# Mutational analysis of a minibinder against an Hfq-related domain-containing protein

The target is an Hfq-related domain-containing protein from Cyanophyceae.

Target sequence: MATTDFNTSLPSIRQVQTWIKQKPTVEFKLVTGDLIIGQVFWQDHNCVCIVDSNNEQIIVWKLAIVYMKSRSEAVLERGLIPREASVEVANID

Starting minibinder sequence: SLSIAEQAEFFVDMAEQQIERARFVLRNGVSEQQVQSIRSMLQELQRQLQRLRREVRGGDREALRLIRQLRRAIAELRREFERLERALAQ

The predicted pose of the binder on its target:
């Protein structure tokens, strides 16, 4: 277990790092009621940076986030192609 | 909980993402806030490298490989960070 300032045991921190790598469209709902939609660019100890559809950077304080989620790409949203496996199951029968 | 190898891989990915960020900031305008944020992340990565080196077992070849990869990524990030510091100083 990491005991430093950046806690890798937190699933939220790991999820954001995955999104920075994979660049899906994500939603961040803020305590203000605002919904921020875009791709995650970077994070630090306190903030997440999201680039929206206008290519504008929005730096969000993590403490202001109520929830976050990814939007499936069109293939999964259409439901026409079976999702046979998650990442964990793709290599296991 | 994550194994030492899994932790090392996480920090490699983080370092690589911070390198991409640093290069973007250099191209699009350097601010003191961005430099301070990247410095903090560089310092965190250095602390984690030191911890992982202390904790890895000598027979864990995958973890040792990833720790070496992390050290190289941190060196690259440090070079980009030094460019950011110079750009901020103008």
């Amino acid at each position: 277990m990491a005991t430093t300032d950046f806690n890798t045991s937190l699933p939220s921190i790991r999820q954001v790092q995955t999104w920075i790598k994979q660049k899906p469209t994500v939603e961040f709902k803020l305590v203000t009621g605002d919904l921020i939609i875009g791709q995650v660019f970077w994070q630090d100890h306190n903030c997440v940076c999201i680039v929206d559809s206008n290519n504008e950077q929005i730096i969000v304080w993590k403490l202001a986030i109520v929830y976050m989620k990814s939007r499936s790409e069109a293939v999964l949203e259409r439901g026409l192609i079976p999702r046979e496996a998650s990442v964990e199951v793709a290599n296991i029968d | 909980s994550l194994s030492i190898a899994e932790q090392a891989e996480f920090f490699v990915d983080m370092a690589e993402q911070q390198i991409e960020r640093a290069r973007f900031v250099l191209r699009n305008g350097v601010s003191e806030q961005q430099v301070q944020s990247i410095r903090s992340m560089l310092q965190e990565l250095q602390r984690q490298l030191q911890r992982l080196r202390r904790e890895v077992r000598g027979g864990d070849r995958e973890a040792l490989r990833l720790i070496r990869q992390l050290r190289r990524a941190i060196a690259e990030l440090r070079r980009e960070f030094e460019r950011l510091e110079r750009a901020l100083a103008q």

All structures and binding outcomes described here are computed predictions rather than measurements.

## The middle of helix 1

The first trial makes the mutation Q17M in helix 1 of the binder, where the glutamine hydrogen-bonds to target Q17 and rests against target I20. In predicted binding, the variant underperforms the starting design, which remains the current lead. Methionine keeps the I20 contact and reaches target W42, while binder M14 gains contact with target Q43. The hydrogen bond disappears, however, and the added packing apparently does not compensate.

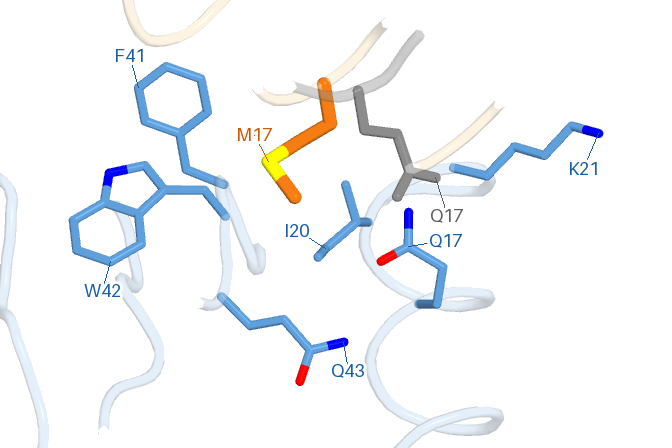
Q17M near target Q17, I20 and W42, with the old side chain in gray, the new one in orange and target residues in blue. The close-ups each come from a single predicted structure, whose polar contacts are dashed; only those that persist from model to model count as bonds in the text.

Q17L replaces the same hydrogen-bonding glutamine with a branched hydrocarbon. Computationally, this binder compares unfavorably with the current lead. Leucine touches target Q17 and I20, and the backbone of binder F10 picks up a hydrogen bond to target Q17. Both nonpolar replacements give up the side-chain hydrogen bond, which suggests that polarity matters here.

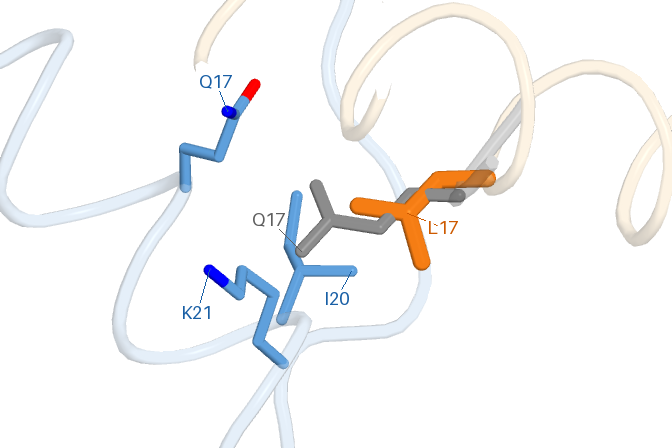
Q17L beside target Q17, I20 and K21.

## Polar positions on both helices

Q48D places a carboxylate in helix 2, where the binder's glutamine only grazes target F6. With this mutation, predicted affinity falls sharply. The variant cannot be placed reliably on the target, and the slight original contact does not explain so large a loss.

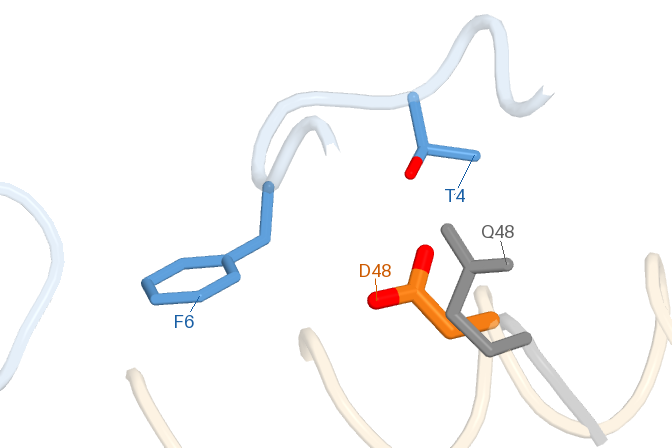
Q48D laid onto the earlier design's pose, with target T4 and F6.

D13Q removes the charge from a helix 1 aspartate that forms a salt bridge with target K21. The variant's modelled binding falls far short of the current lead's. No dependable bound arrangement emerges, so the loss of the charge pair is a plausible cause that cannot be checked against new contacts.

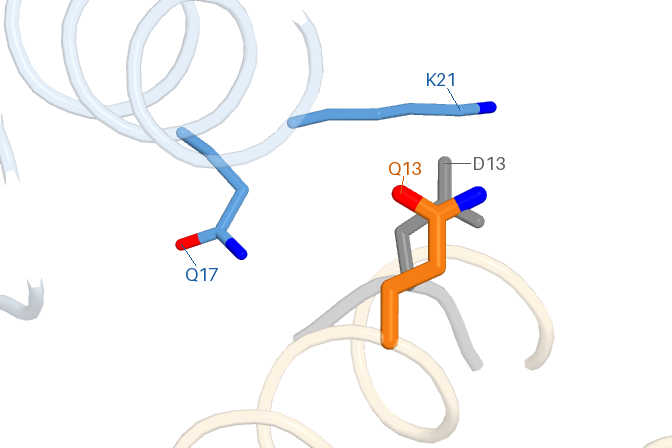
D13Q with target Q17 and K21.

Q17E exchanges the binder amide that contacts target Q17 and I20 for a carboxylate of similar shape. The resulting binder is computed to bind comparably to the current lead, and the mutation is not kept. Glutamate preserves both the hydrogen bond and the packing, so the charge seems to matter little while those interactions survive.

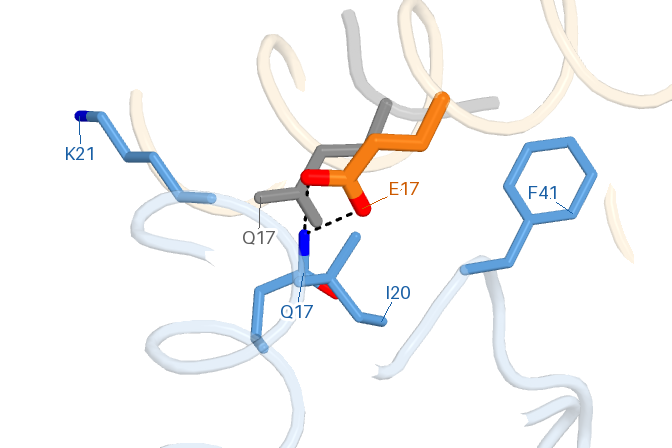
Q17E among target Q17, I20, K21 and F41.

## Around target F6 and the Q43–H45 segment

M41L alters a helix 2 methionine that lies against target F6 and D44. The change lowers the binder's expected affinity. Leucine touches the same residues, so the contacts offer no explanation, although side-chain shape may play a part.

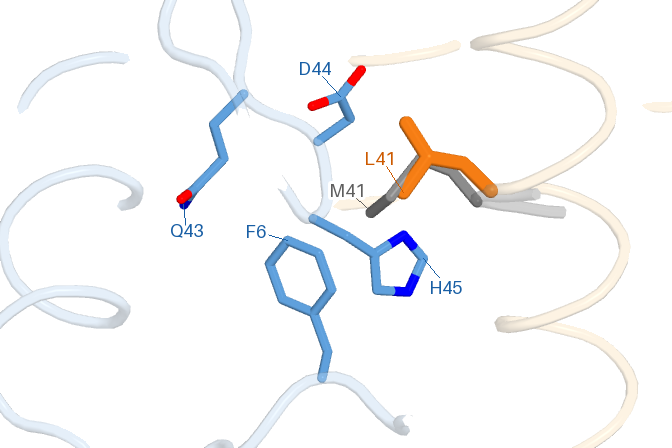
M41L with target F6, Q43, D44 and H45.

One turn earlier in helix 2, S37D replaces a serine that hydrogen-bonds to target D44. The variant is predicted to underperform the current lead by a wide margin. Its position on the target is uncertain, but the chemistry suggests a cause: a hydroxyl that can donate a hydrogen bond to D44 has become a carboxylate likely to repel it.

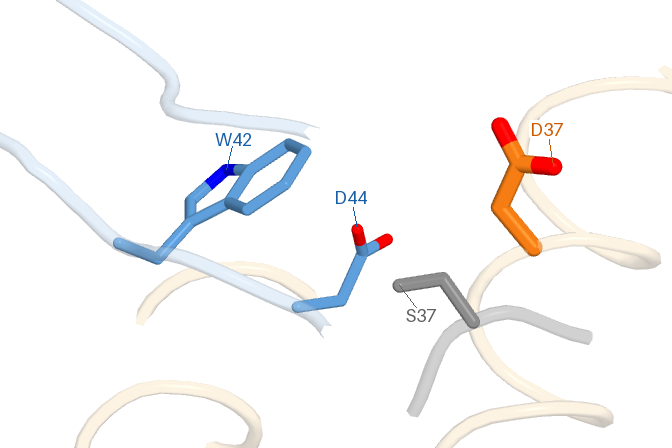
S37D beside target W42 and D44.

M14Y introduces an aromatic ring in helix 1, where methionine contacts target F6 and Q17. In the calculation, this binder binds less favorably than the current lead. Tyrosine retains both contacts and adds a hydrogen bond to the backbone of target Q43, but binder E44 loses its bond to the backbone of target F6. The bulky ring may disturb the neighboring fit.

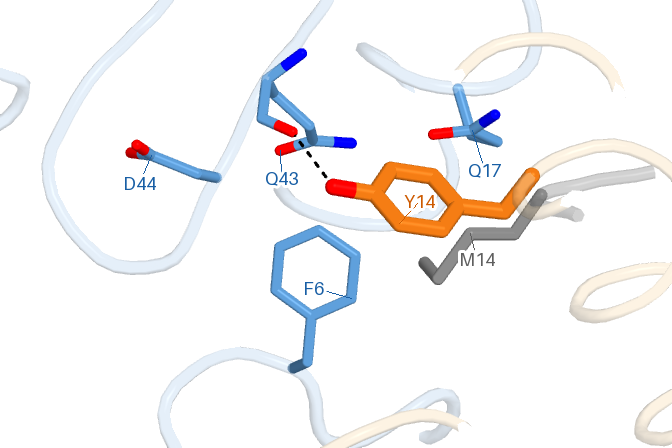
M14Y among target F6, Q17, Q43 and D44.

## Positions facing the target helix and N-terminal loop

D13S substitutes a small hydroxyl side chain for the binder aspartate paired with target K21. Predicted affinity falls. Serine hydrogen-bonds to target Q17, but the salt bridge is gone. That both neutral replacements lose ground supports a role for the negative charge, though the contacts do not show why glutamine is the more damaging.

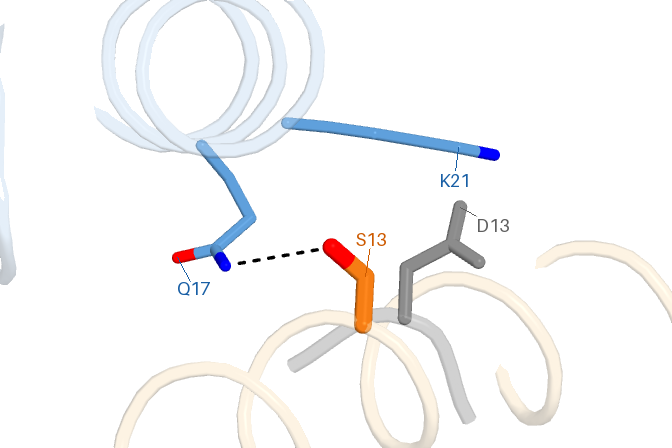
D13S with target Q17 and K21.

Q48M puts a flexible, nonpolar side chain in place of the binder glutamine at the edge of target F6. The variant's computed binding is far weaker than the current lead's. As with aspartate, no well-defined complex results. Glutamine may serve the binder's own structure, but its importance is not evident from the interface.

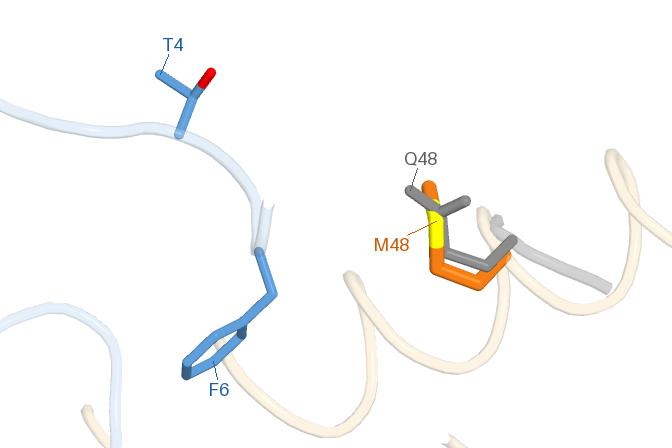
Q48M near target T4 and F6.

Q17S shortens the binder side chain that hydrogen-bonds to target Q17 and leans on target I20. Computationally, this binder compares favorably with the current lead and takes its place. Serine gives up the I20 contact but keeps the hydrogen bond, and the backbone of binder D13 now also bonds to target Q17. Across the variants at this position, hydrogen bonding appears to matter more than packing, and a small partner may let the target glutamine settle closer to helix 1.

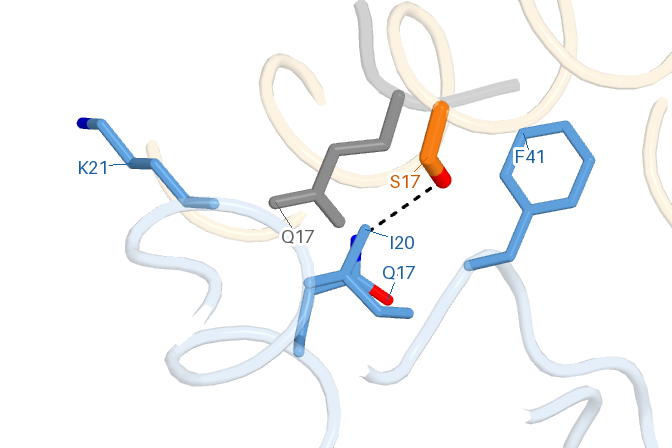
Q17S among target Q17, I20, K21 and F41.

On the Q17S background, R47N replaces a helix 2 arginine that forms a salt bridge with target D5. Expected affinity holds steady, and the current lead retains arginine. Asparagine makes no persistent contact with the target, and binder E44 no longer rests on target D5. This salt bridge seems to contribute little, perhaps because water competes well for charges on a loop.

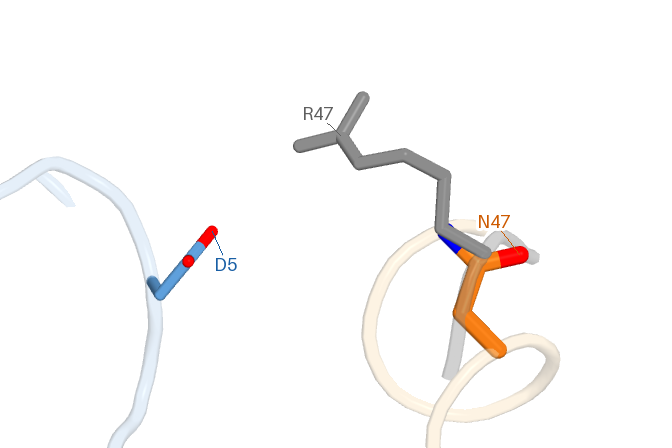
R47N opposite target D5.

## The nonpolar patch at target F6 and T8

M14L exchanges the helix 1 methionine touching target F6 and Q17 for a shorter, branched residue. In predicted binding, the variant outperforms the current lead, so Q17S/M14L is carried forward. Leucine keeps both contacts, and binder M41 gains one with target H45. Taken with the tyrosine result, this suggests a site suited to a compact aliphatic group, which may also lose less flexibility on binding than methionine does.

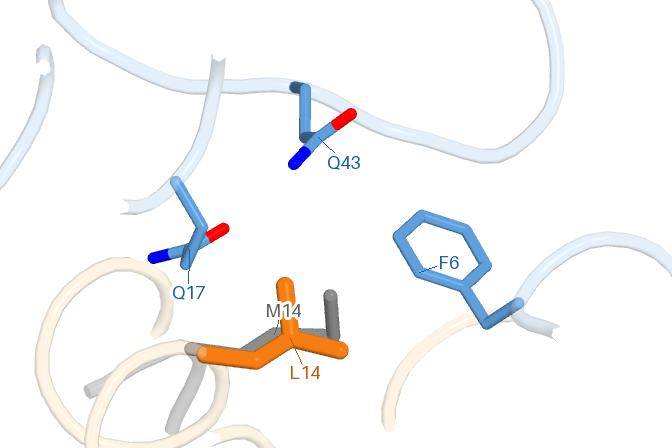
M14L with target F6, Q17 and Q43.

F10W enlarges a helix 1 ring that, in the current lead, nestles among target F6, T8, I13, R14 and Q17. The binder carrying it is computed to bind much less favorably. Tryptophan reaches the same residues, but binder L2 loses contact with target T8, and binder M41 with target H45. The larger ring probably fits only at the expense of packing elsewhere.

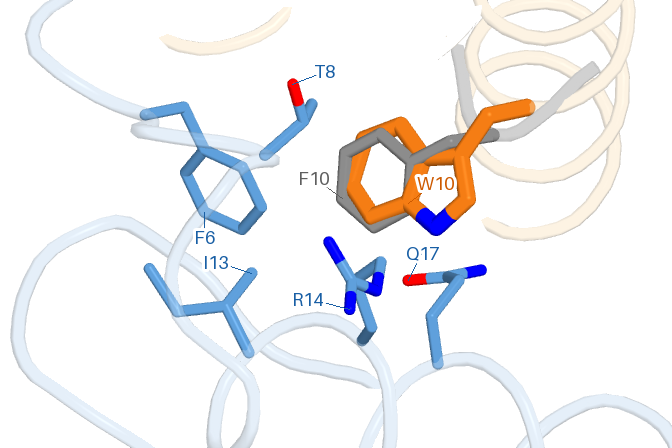
F10W among target F6, T8, I13, R14 and Q17.

F10Y adds only a hydroxyl to the same well-surrounded phenylalanine. Modelled affinity drops steeply. Tyrosine retains only target T8 and Q17, while binder M41 and E44 both lose their interactions with target H45. The site appears to be closely matched to phenylalanine, with little tolerance for added bulk or polarity.

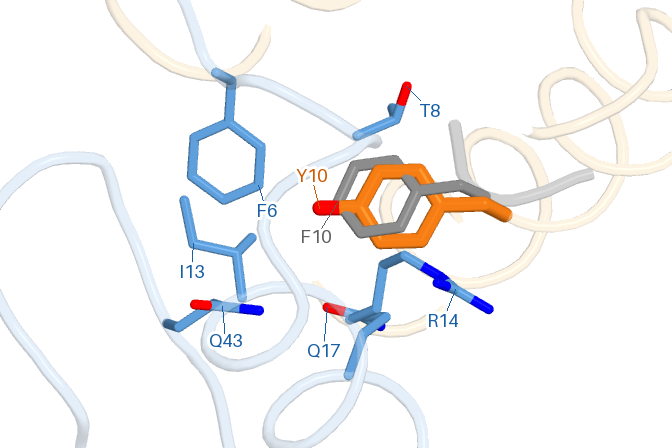
F10Y with target F6, T8, I13, R14, Q17 and Q43.

L2I changes the branching of a residue in the binder's N-terminal loop that touches target T8 and R14. The variant's predicted binding parallels that of the current lead, which keeps leucine. Isoleucine makes the same contacts, suggesting that this position accepts either shape.

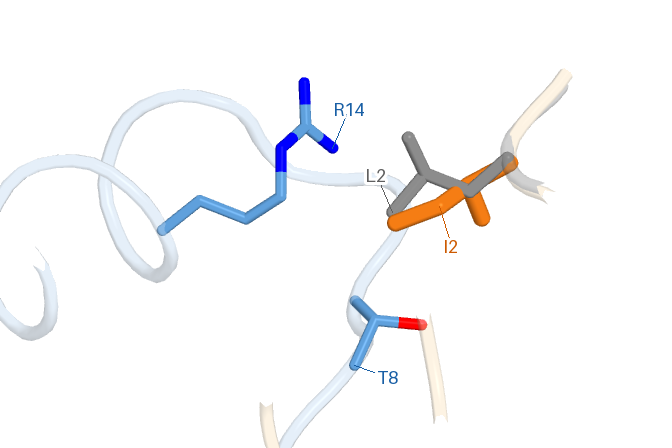
L2I beside target T8 and R14.

## Helix 2 beside target H45

M41I introduces a β-branched residue where the binder's methionine now contacts target F6, D44 and H45. Computationally, this binder binds more favorably, and Q17S/M14L/M41I becomes the current lead. Isoleucine touches only target D44, while binder D13 gains packing against target Q17. These contacts do not readily explain the gain, though a shorter side chain may let the helices seat differently. Shortness alone may not suffice, since leucine lost ground here, albeit in the starting background.

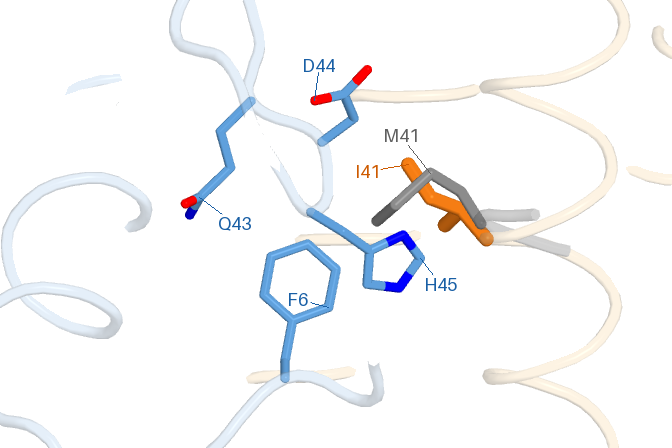
M41I with target F6, Q43, D44 and H45.

E44D shortens a binder glutamate that lies against target F6 and the like-charged target D5, and that hydrogen-bonds to the F6 backbone and to target H45. Predicted affinity falls, and the mutation is set aside. Aspartate keeps both hydrogen bonds and stays against D5, but loses the packing with F6. Elsewhere, binder E20 gains contact with target F41, binder D13 loses its packing against target Q17, and the salt bridge between binder R21 and target D44 breaks. Holding the same hydrogen bonds with a shorter side chain may pull the interface out of register.

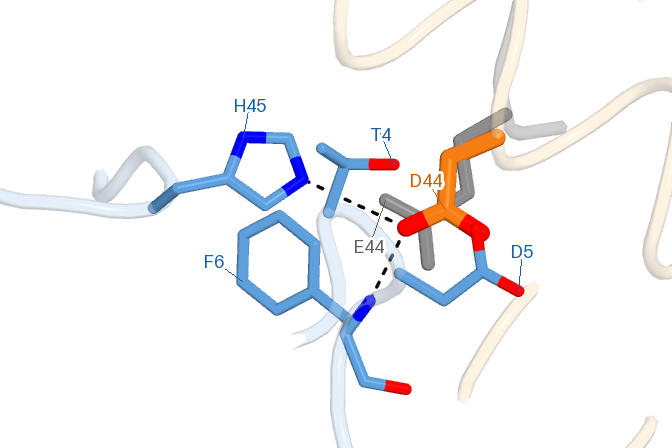
E44D near target T4, D5, F6 and H45.

## The interface as a whole

The best design overall carries M14L/Q17S/M41I. It is predicted to bind far better than the starting design, and its interface is modelled with confidence.

Final sequence: SLSIAEQAEFFVDLAESQIERARFVLRNGVSEQQVQSIRSILQELQRQLQRLRREVRGGDREALRLIRQLRRAIAELRREFERLERALAQ

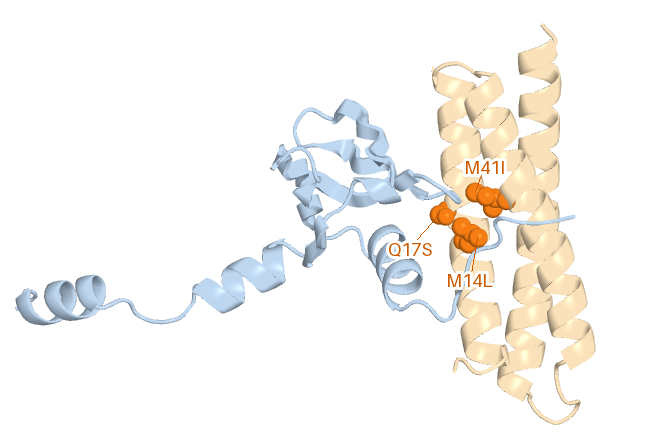
The final complex, with the target in pale blue, the binder in pale orange and the side chains that differ from the start as orange spheres.

The predictions favor a closely fitted nonpolar center on helix 1. Phenylalanine at binder position 10 sits among target F6, T8, I13, R14 and Q17, and leucine at position 14 covers target F6 and Q17. Beside this center, they favor a small hydrogen-bonding residue at position 17 to meet target Q17, and aspartate at position 13 to pair with target K21.

On helix 2, the preferred residues are serine at position 37 and isoleucine at position 41, both facing target D44, and glutamate at position 44, long enough to lie against target F6 while bonding to its backbone and to target H45. Glutamine is best retained at position 48, for reasons the contacts leave open. Binder positions 2 and 47 tolerate the replacements tried. Binder F11, Q18, R21 and F24 also contact the target, but their contributions are untested.

The predictions disfavor larger or more polar rings at binder position 10, tyrosine at 14, nonpolar residues at 17, leucine at 41, loss of the charge at 13, and an acid at 37 facing target D44. On this surface, they generally reward a close fit and the preservation of key polar partners more than added contact.